Antibody variants against a bacterial protein with weak similarity to a toxin

The target was a bacterial protein weakly resembling a toxin, with this sequence: MEFNWSDDKNNLLLELRNVCFEDVVTSISNGKLLNIEKNPSKNFDNQYCLVVEISHYVYVVPFIKDKDLFFLKTIFPSRKQTKKYLGG

The starting antibody Fv, its heavy chain (HC) and light chain (LC) each numbered sequentially, was: VH: QVQLQQSGPRLVRPSQTLSLTCAISGDSVSNSAASWSWIRQSPSRGLEWLGRTFYHSRWYNDYAVSVKSRITVNPDTSRNQFTLQLNSVTPEDTALYYCARPPGYGNATAFGYWGQGTLVTVSS VL: QSALTQPASVSGSPGQSITISCTGTSSNIGGYEDVTWYQQHPDKAPKVLLDYGFERRSGVSSRFSGSKSGNTASLTISGLQAEDQADYHCSSFSSSSGAVFGGGTKLTVL

Here is the predicted structure of the unmutated complex.
């Protein structure tokens, strides 16, 4: 899997959420990819999300697949997924 | 359970440096899921975020534009604490000062853990 | 002067619903989804009620809910109770200023 993202978005996520796309890649490499799900939002038909654990919390990472590349769009925290996978 | 305990002087003279310390228990100042902020509150300006320090592969600092030229926020990993230094204070810096940490769940601009507050008076 | 505008005070009677507004600009409320609401009782630090996506923090009553339209975020408290009497603050990310807060709203329960 090859990953890419917007550098501007990556910097913003660090400021907003203390996470960045490198954390997602690291978590996947460490076996912390919990699931890949279809995005439940009606506004994003056929979009998928990575469900990953980062620092004992669960995040949802929408992405677009462009041929051989996974373009990561954003990272948002999920209390629902954290409760589901980590019990809390 | 995360707890933040503040210490420092409550009276500071104009032109001097305001220095406060926030001791952390139940977490590490180097925890990459957290950041460590100073926030103040006054009747005239309400709540005002001043700046932060955090560790994410390396140490970062972010400061509010209004105080950027006068502020330093430093971690102290050996004592598990972080400090505020605000230089060249004036009476307009009189406020209730809090240290704060995000809830730790992916919102670095929300503050879920707060110190007890230190009322600092800047007076001649 | 606060970056975000809130009414200075609101009041309501027990059992009623009230709404507190928080208005910013496209550089903060309008541009980011990270709006936080706090409750602050006298002599206490603020407590998070709602954060990202208007999700309630653990232990926060379902009587508290939030929404956003354009540059205005709203906190709604339904079934108003005497214990809800407090100050309420909103905050947002701002690319030029870090975290920015509203001026606060004093809620009186009559």
């Amino acid at each position: 899997m090859e990953f890419n993202w917007s550098d501007d978005k990556n910097n913003l996520l660090l400021e907003l959420r203390n996470v960045c796309f490198e954390d997602v890649v690291t978590s996947i490499s460490n076996g912390k990819l919990l699931n890949i799900e279809k995005n439940p939002s009606k506004n994003f038909d056929n979009q998928y999300c990575l469900v990953v654990e980062i620092s004992h919390y669960v995040y949802v990472v929408p992405f677009i697949k462009d041929k051989d590349l996974f373009f990561l769009k954003t990272i948002f925290p999920s209390r629902k997924q954290t409760k589901k996978y980590l019990g809390g | 359970q995360v707890q933040l305990q503040q210490s420092g002087p409550r009276l500071v003279r104009p032109s001097q440096t305001l220095s406060l310390t926030c001791a952390i228990s139940g977490d590490s100042v180097s925890n990459s899921a957290a950041s460590w902020s100073w926030i103040r509150q006054s009747p005239s300006r309400g709540l005002e975020w001043l700046g932060r320090t955090f560790y994410h592969s390396r140490w970062y600092n972010d400061y509010a534009v209004s105080v950027k030229s006068r502020i330093t926020v430093n971690p102290d990993t050996s004592r598990n604490q972080f400090t505020l230094q605000l230089n060249s204070v004036t009476p307009e810096d009189t406020a209730l000062y809090y240290c704060a940490r995000p809830p730790g769940y992916g919102n670095a601009t929300a503050f879920g853990y707060w110190g007890q507050g230190t009322l600092v008076t800047v007076s001649s | 002067q606060s970056a975000l505008t809130q009414p200075a005070s609101v009041s309501g009677s027990p059992g009623q619903s009230i709404t507190i507004s928080c208005t910013g600009t496209s550089s903060n409320i309008g541009g980011y989804e990270d709006v936080t609401w706090y409750q602050q009782h006298p002599d206490k630090a603020p407590k998070v009620l709602l954060d990202y996506g208007f999700e309630r923090r653990s232990g926060v009553s379902s009587r508290f809910s939030g929404s956003k339209s354009g540059n205005t975020a709203s906190l709604t408290i339904s079934g108003l109770q005497a214990e809800d009497q407090a100050d309420y603050h909103c905050s947002s990310f701002s690319s030029s200023s870090g975290a920015v807060f509203g001026g606060g709203t004093k809620l009186t329960v009559l």

All structures and effects on binding described here were inferred by computation, not measured.

The first variant combined HC S32D and HC G106R and was predicted to impair binding severely. In the starting design, the initial incumbent, HC S32 of CDR-H1 grazed target N18 and S55, while HC G106 of CDR-H3 lay lightly against target L16, R17, Y59 and P77. The variant could not be placed reliably. Arginine may have been too bulky for the glycine's space, but the new aspartate could also have contributed.

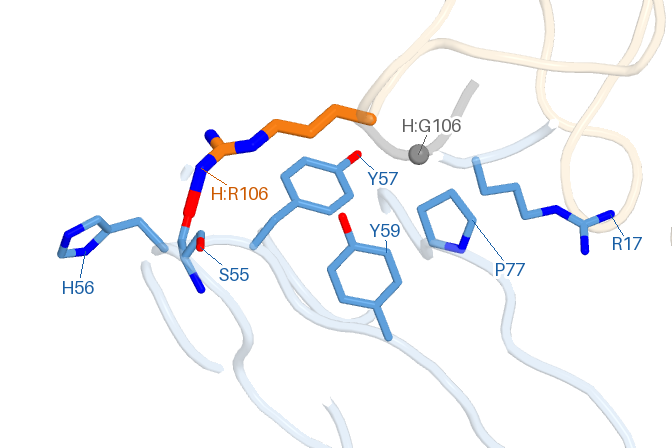
HC G106R is shown with the old side chain in gray, the new one in orange, and target residues, including R17, Y59 and P77, in blue. Each close-up shows one of several predicted models, with close polar atoms joined by dashes; the text goes by what most predictions agree on, which may be fewer bonds.

Together, HC T109P in CDR-H3 and LC R57L in CDR-L2 were predicted to diminish binding. The threonine had rested against target L16, and the arginine had just reached target R79. No dependable complex emerged, so a disturbed contact with target L16 was only one possible explanation.

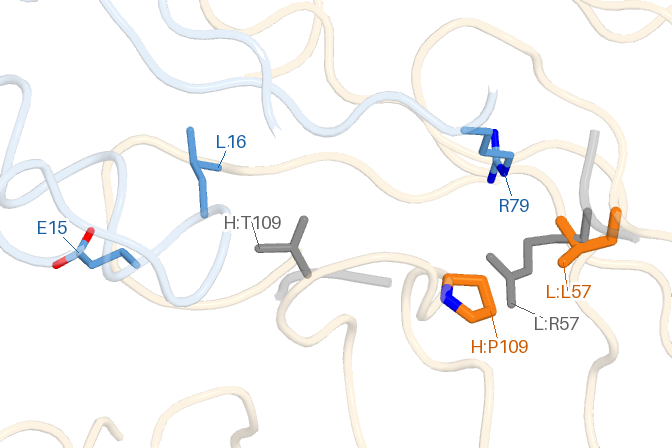
HC T109P and LC R57L are overlaid on the incumbent's pose near target E15, L16 and R79.

The single replacement HC N107L, in CDR-H3, was predicted to impair binding. The asparagine had made only glancing contact with target L16 and R17. Leucine is similar in size but nonpolar; with its placement uncertain, the contacts did not explain the loss.

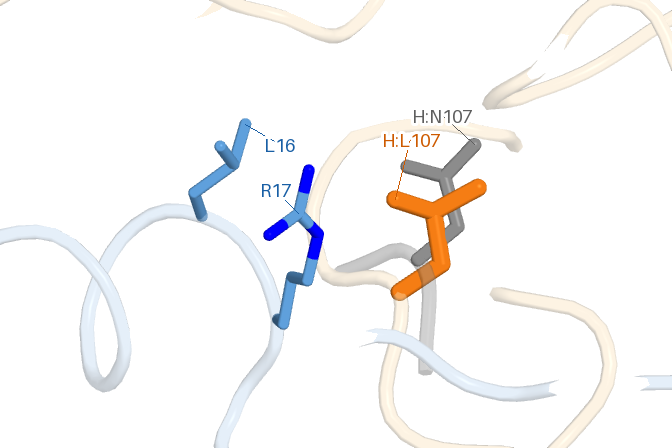
HC N107L appears beside target L16 and R17.

Pairing HC F54E with HC H56G in CDR-H2 was predicted to diminish binding sharply. Both original rings had leaned on target L14, and the histidine had also hydrogen-bonded to target D23 and the backbone of target N18. The variant's pose was unresolved, but a charged glutamate and a glycine would probably cover a leucine poorly, and glycine has no side chain to supply those bonds.

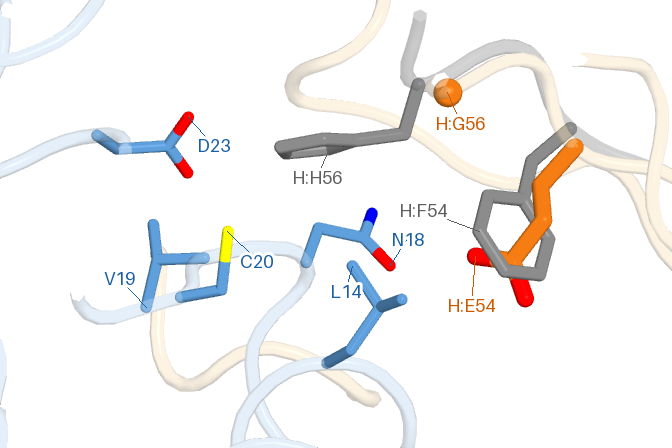
HC F54E and HC H56G are superimposed on the incumbent's pose by target L14, N18 and D23.

A large impairment of binding was predicted for HC S35R with LC R56K. The CDR-H1 serine had brushed target N18, and the CDR-L2 arginine had brushed target R79. Since lysine kept the positive charge, crowding at HC 35 seemed the likelier cause, although no trustworthy structure was available to support this.

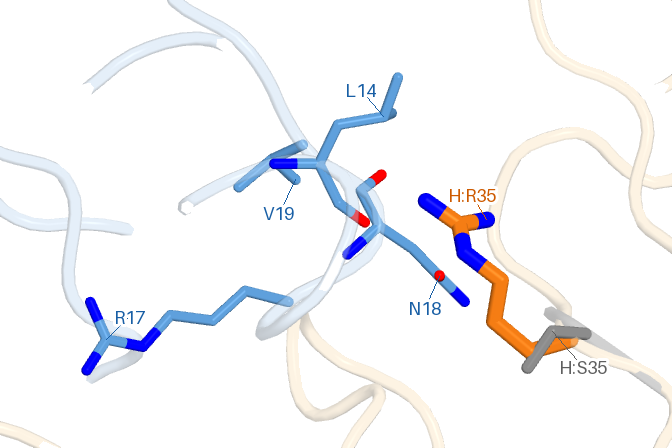
HC S35R is laid onto the incumbent's pose near target L14, R17 and N18.

The variant carrying HC Y105I and LC D51G was predicted to impair binding greatly. The CDR-H3 tyrosine had lain against target Y57, while the framework aspartate had been at the edge of contact with target R79. Removing a negative charge near that arginine may have mattered, but the pose was uncertain and the two effects could not be separated.

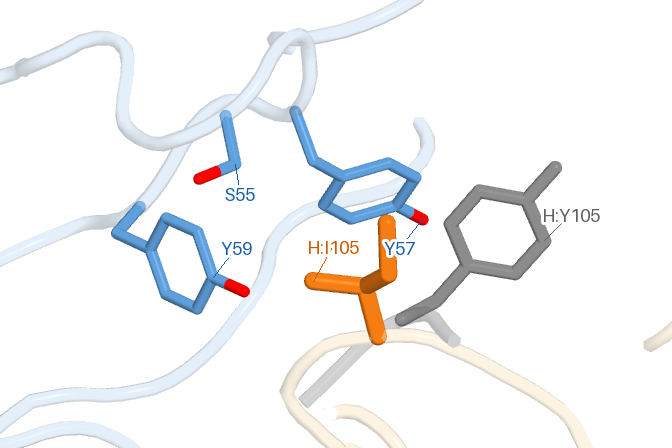
HC Y105I is shown with target S55, Y57 and Y59.

With HC R52K and HC H56G, both in CDR-H2, binding was predicted to diminish steeply. HC R52 had pressed against target E15 and hydrogen-bonded to its backbone, which the shorter lysine might not manage. No reliable pose was found. The glycine replacement was shared with an earlier poor variant, casting suspicion on the loss of the histidine without isolating it.

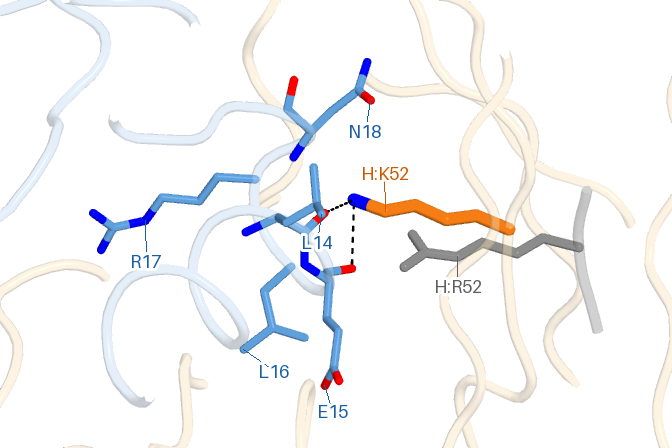
HC R52K is drawn alongside target L14 through N18.

HC N107F with LC E55D was predicted to impair binding. HC N107 had only skimmed the target, whereas LC E55 in CDR-L2 had formed a salt bridge with target R79. Aspartate keeps the charge but is one carbon shorter, so it may have fallen short. The model was too uncertain to show this, or whether the phenylalanine fitted.

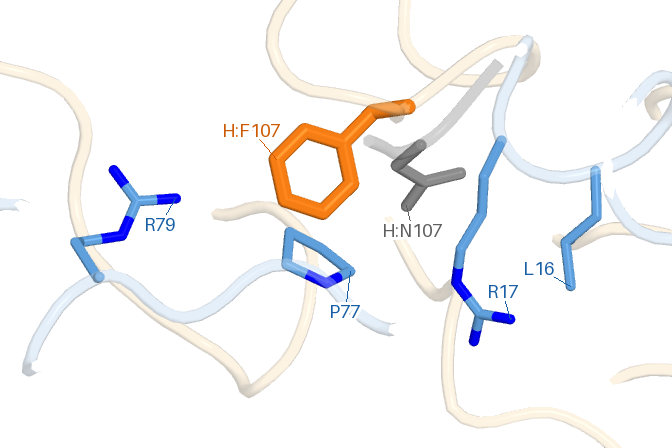
HC N107F appears among target L16, R17, P77 and R79.

HC S32T with HC Y105P was predicted to boost binding greatly. The threonine grazed target N18 and S55 as serine had, and the proline took over the tyrosine's contact with target Y57. Elsewhere, HC A34 and HC H56 lost hydrogen bonds to target N18, so the contacts did not account for the gain. Proline restricts the backbone and may have steadied CDR-H3 in a way isoleucine could not, though neither replacement was tested alone. Both were carried forward in the new incumbent.

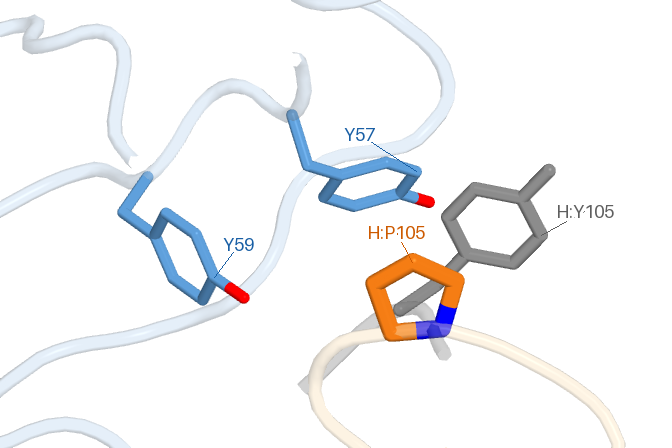
HC Y105P is shown next to target Y57 and Y59.

On that background, HC S35Q was predicted to diminish binding severely. Glutamine made fuller contact with target N18 than serine had, and HC T32 and HC H56 gained hydrogen bonds to the same residue. However, the salt bridge between LC D34 and target R17 disappeared. The larger side chain may have shifted the target, adding local contacts at the expense of a more valuable one.

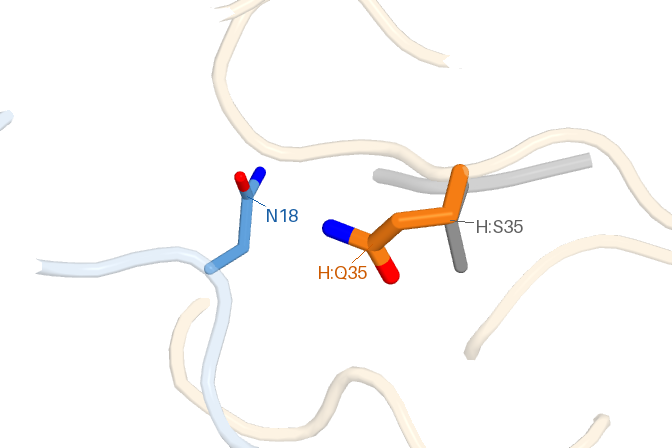
HC S35Q is drawn with target N18.

Combining HC S35H with HC R52T was predicted to impair binding heavily. The histidine settled against target N18, which also gained a hydrogen bond from the HC T32 backbone. The short threonine, however, lost the arginine's hold on target E15 and found no stable partner. Either change could have been responsible, though every variant that enlarged HC S35 had fared badly.

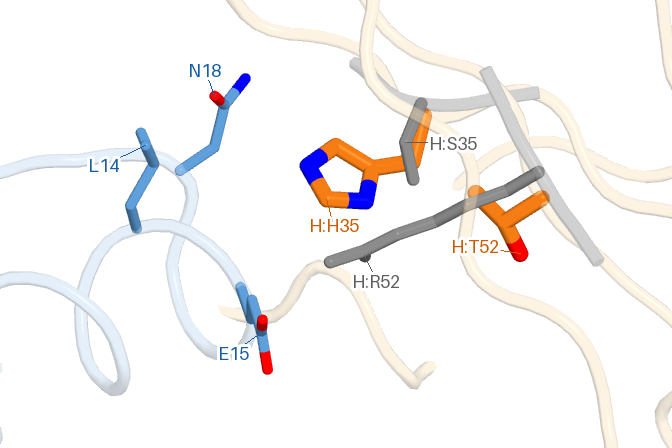
HC S35H and HC R52T appear with target L14, E15 and N18.

HC Y60R in CDR-H2, together with LC F93Y in CDR-L3, was predicted to improve binding. The new LC tyrosine kept the ring's contacts with target L12, E15 and L16 and added a hydrogen bond to target E15, as its hydroxyl allows. HC R60 touched target L14 less than its predecessor had. Meanwhile, HC R52 exchanged its bond to the target E15 backbone for bonds to target N18 and the target L14 backbone, and HC A34 regained its backbone bond to target N18. This polar network plausibly outweighed the lost packing, but the credit belonged to the pair, and both entered the incumbent.

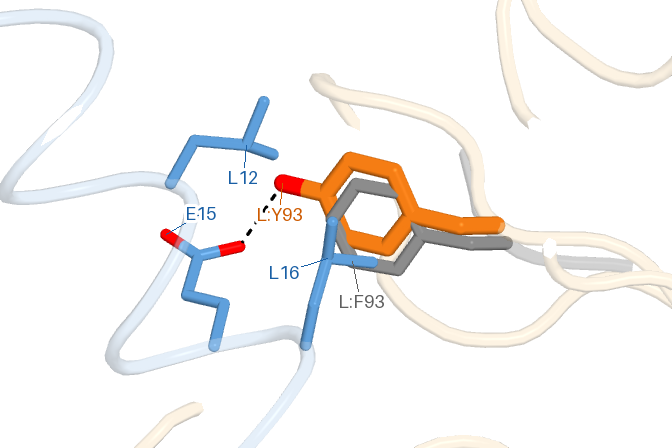
LC F93Y is shown with target L12, E15 and L16.

HC N107L, tried again on this incumbent, was predicted to boost binding. Where asparagine had skimmed target L16 and R17, leucine nestled against target P77, a suitable nonpolar partner. HC A108 recovered its packing with target L16, although LC Y52 ceased to pack against target P77, as did LC E55 against target R79. The same replacement had been unfavorable in the starting design, so its value depended on the intervening changes, perhaps on nearby HC P105 shaping the loop. The leucine was kept.

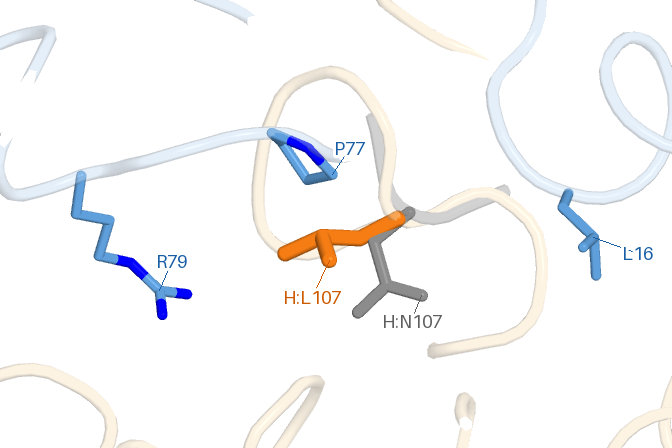
HC N107L is drawn near target L16, P77 and R79.

LC S94A in CDR-L3 was predicted to leave binding essentially unchanged. Neither serine nor alanine held a lasting contact with the target, which probably explained the tolerance. LC D34 gained packing with target L16 while HC A108 lost it with target R17, and the incumbent stayed.

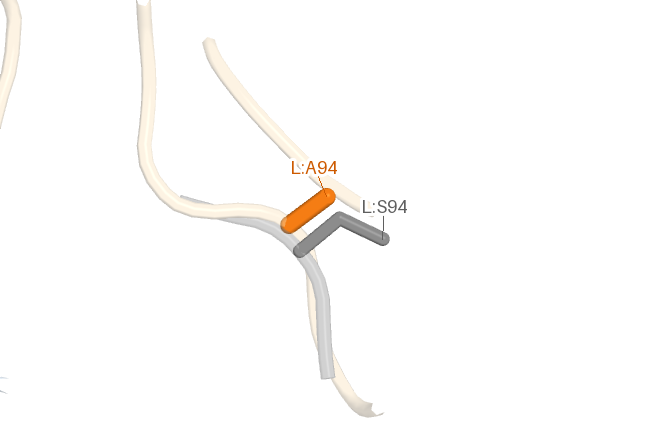
LC S94A is shown with no target residue close enough to draw.

For HC H56G with HC A108V, the prediction was greatly diminished binding. The histidine had contacted target L14 and D23, hydrogen-bonding to the latter. The CDR-H3 alanine had fitted against target L16 and R17, with a backbone-to-backbone hydrogen bond to the leucine. The variant had no credible pose; branched valine may have crowded that close approach, and removing the histidine was again suspect.

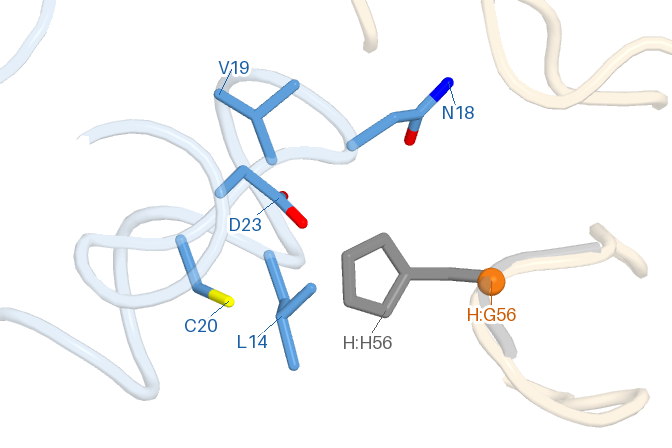
HC H56G is overlaid on the incumbent's pose near target L14, N18 and D23.

The best design carried HC S32T, HC Y60R, HC Y105P, HC N107L and LC F93Y, which together were predicted to improve binding greatly over the start, with a confidently modelled interface. Its sequence was: VH: QVQLQQSGPRLVRPSQTLSLTCAISGDSVSNTAASWSWIRQSPSRGLEWLGRTFYHSRWRNDYAVSVKSRITVNPDTSRNQFTLQLNSVTPEDTALYYCARPPGPGLATAFGYWGQGTLVTVSS VL: QSALTQPASVSGSPGQSITISCTGTSSNIGGYEDVTWYQQHPDKAPKVLLDYGFERRSGVSSRFSGSKSGNTASLTISGLQAEDQADYHCSSYSSSSGAVFGGGTKLTVL

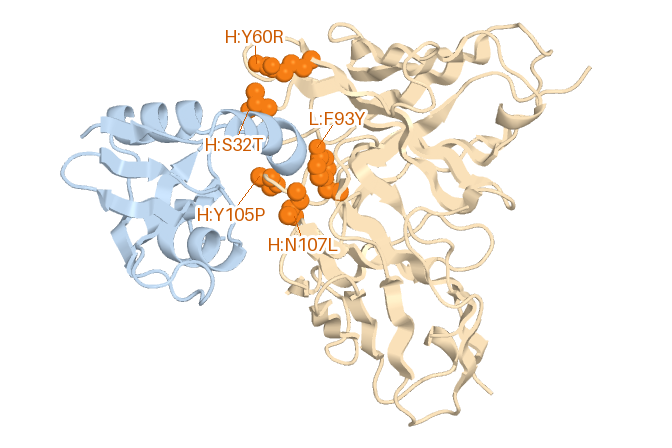
The whole final complex is shown with the target in pale blue, the binder in pale orange, and side chains differing from the start as orange spheres.

Overall, the predictions favored a binder that met target L12 through N18 with both nonpolar packing and hydrogen bonds. That meant aromatic rings at LC 32, LC 93 and HC 54, with tyrosine at LC 93 also bonding to target E15; arginine at HC 52 for target L14 and N18; and histidine at HC 56 for target L14 and D23. In CDR-H3, they favored proline at HC 105 against target Y57, glycine at HC 106 bonding through its backbone to target R17 and Y59, and compact alanine and threonine at HC 108 and HC 109 against target L16. Leucine at HC 107 suited target P77, but only with the earlier replacements present. Acidic LC D34 paired with target R17, and LC D51 and LC E55 with target R79, while LC Y52 covered target R17 and F76.

The predictions argued against enlarging HC S35. Less directly, because the replacements came in pairs, they also disfavored adding bulk at HC 106 or HC 108, giving up HC R52 or HC H56, and removing or shortening the acidic side chains facing target R79.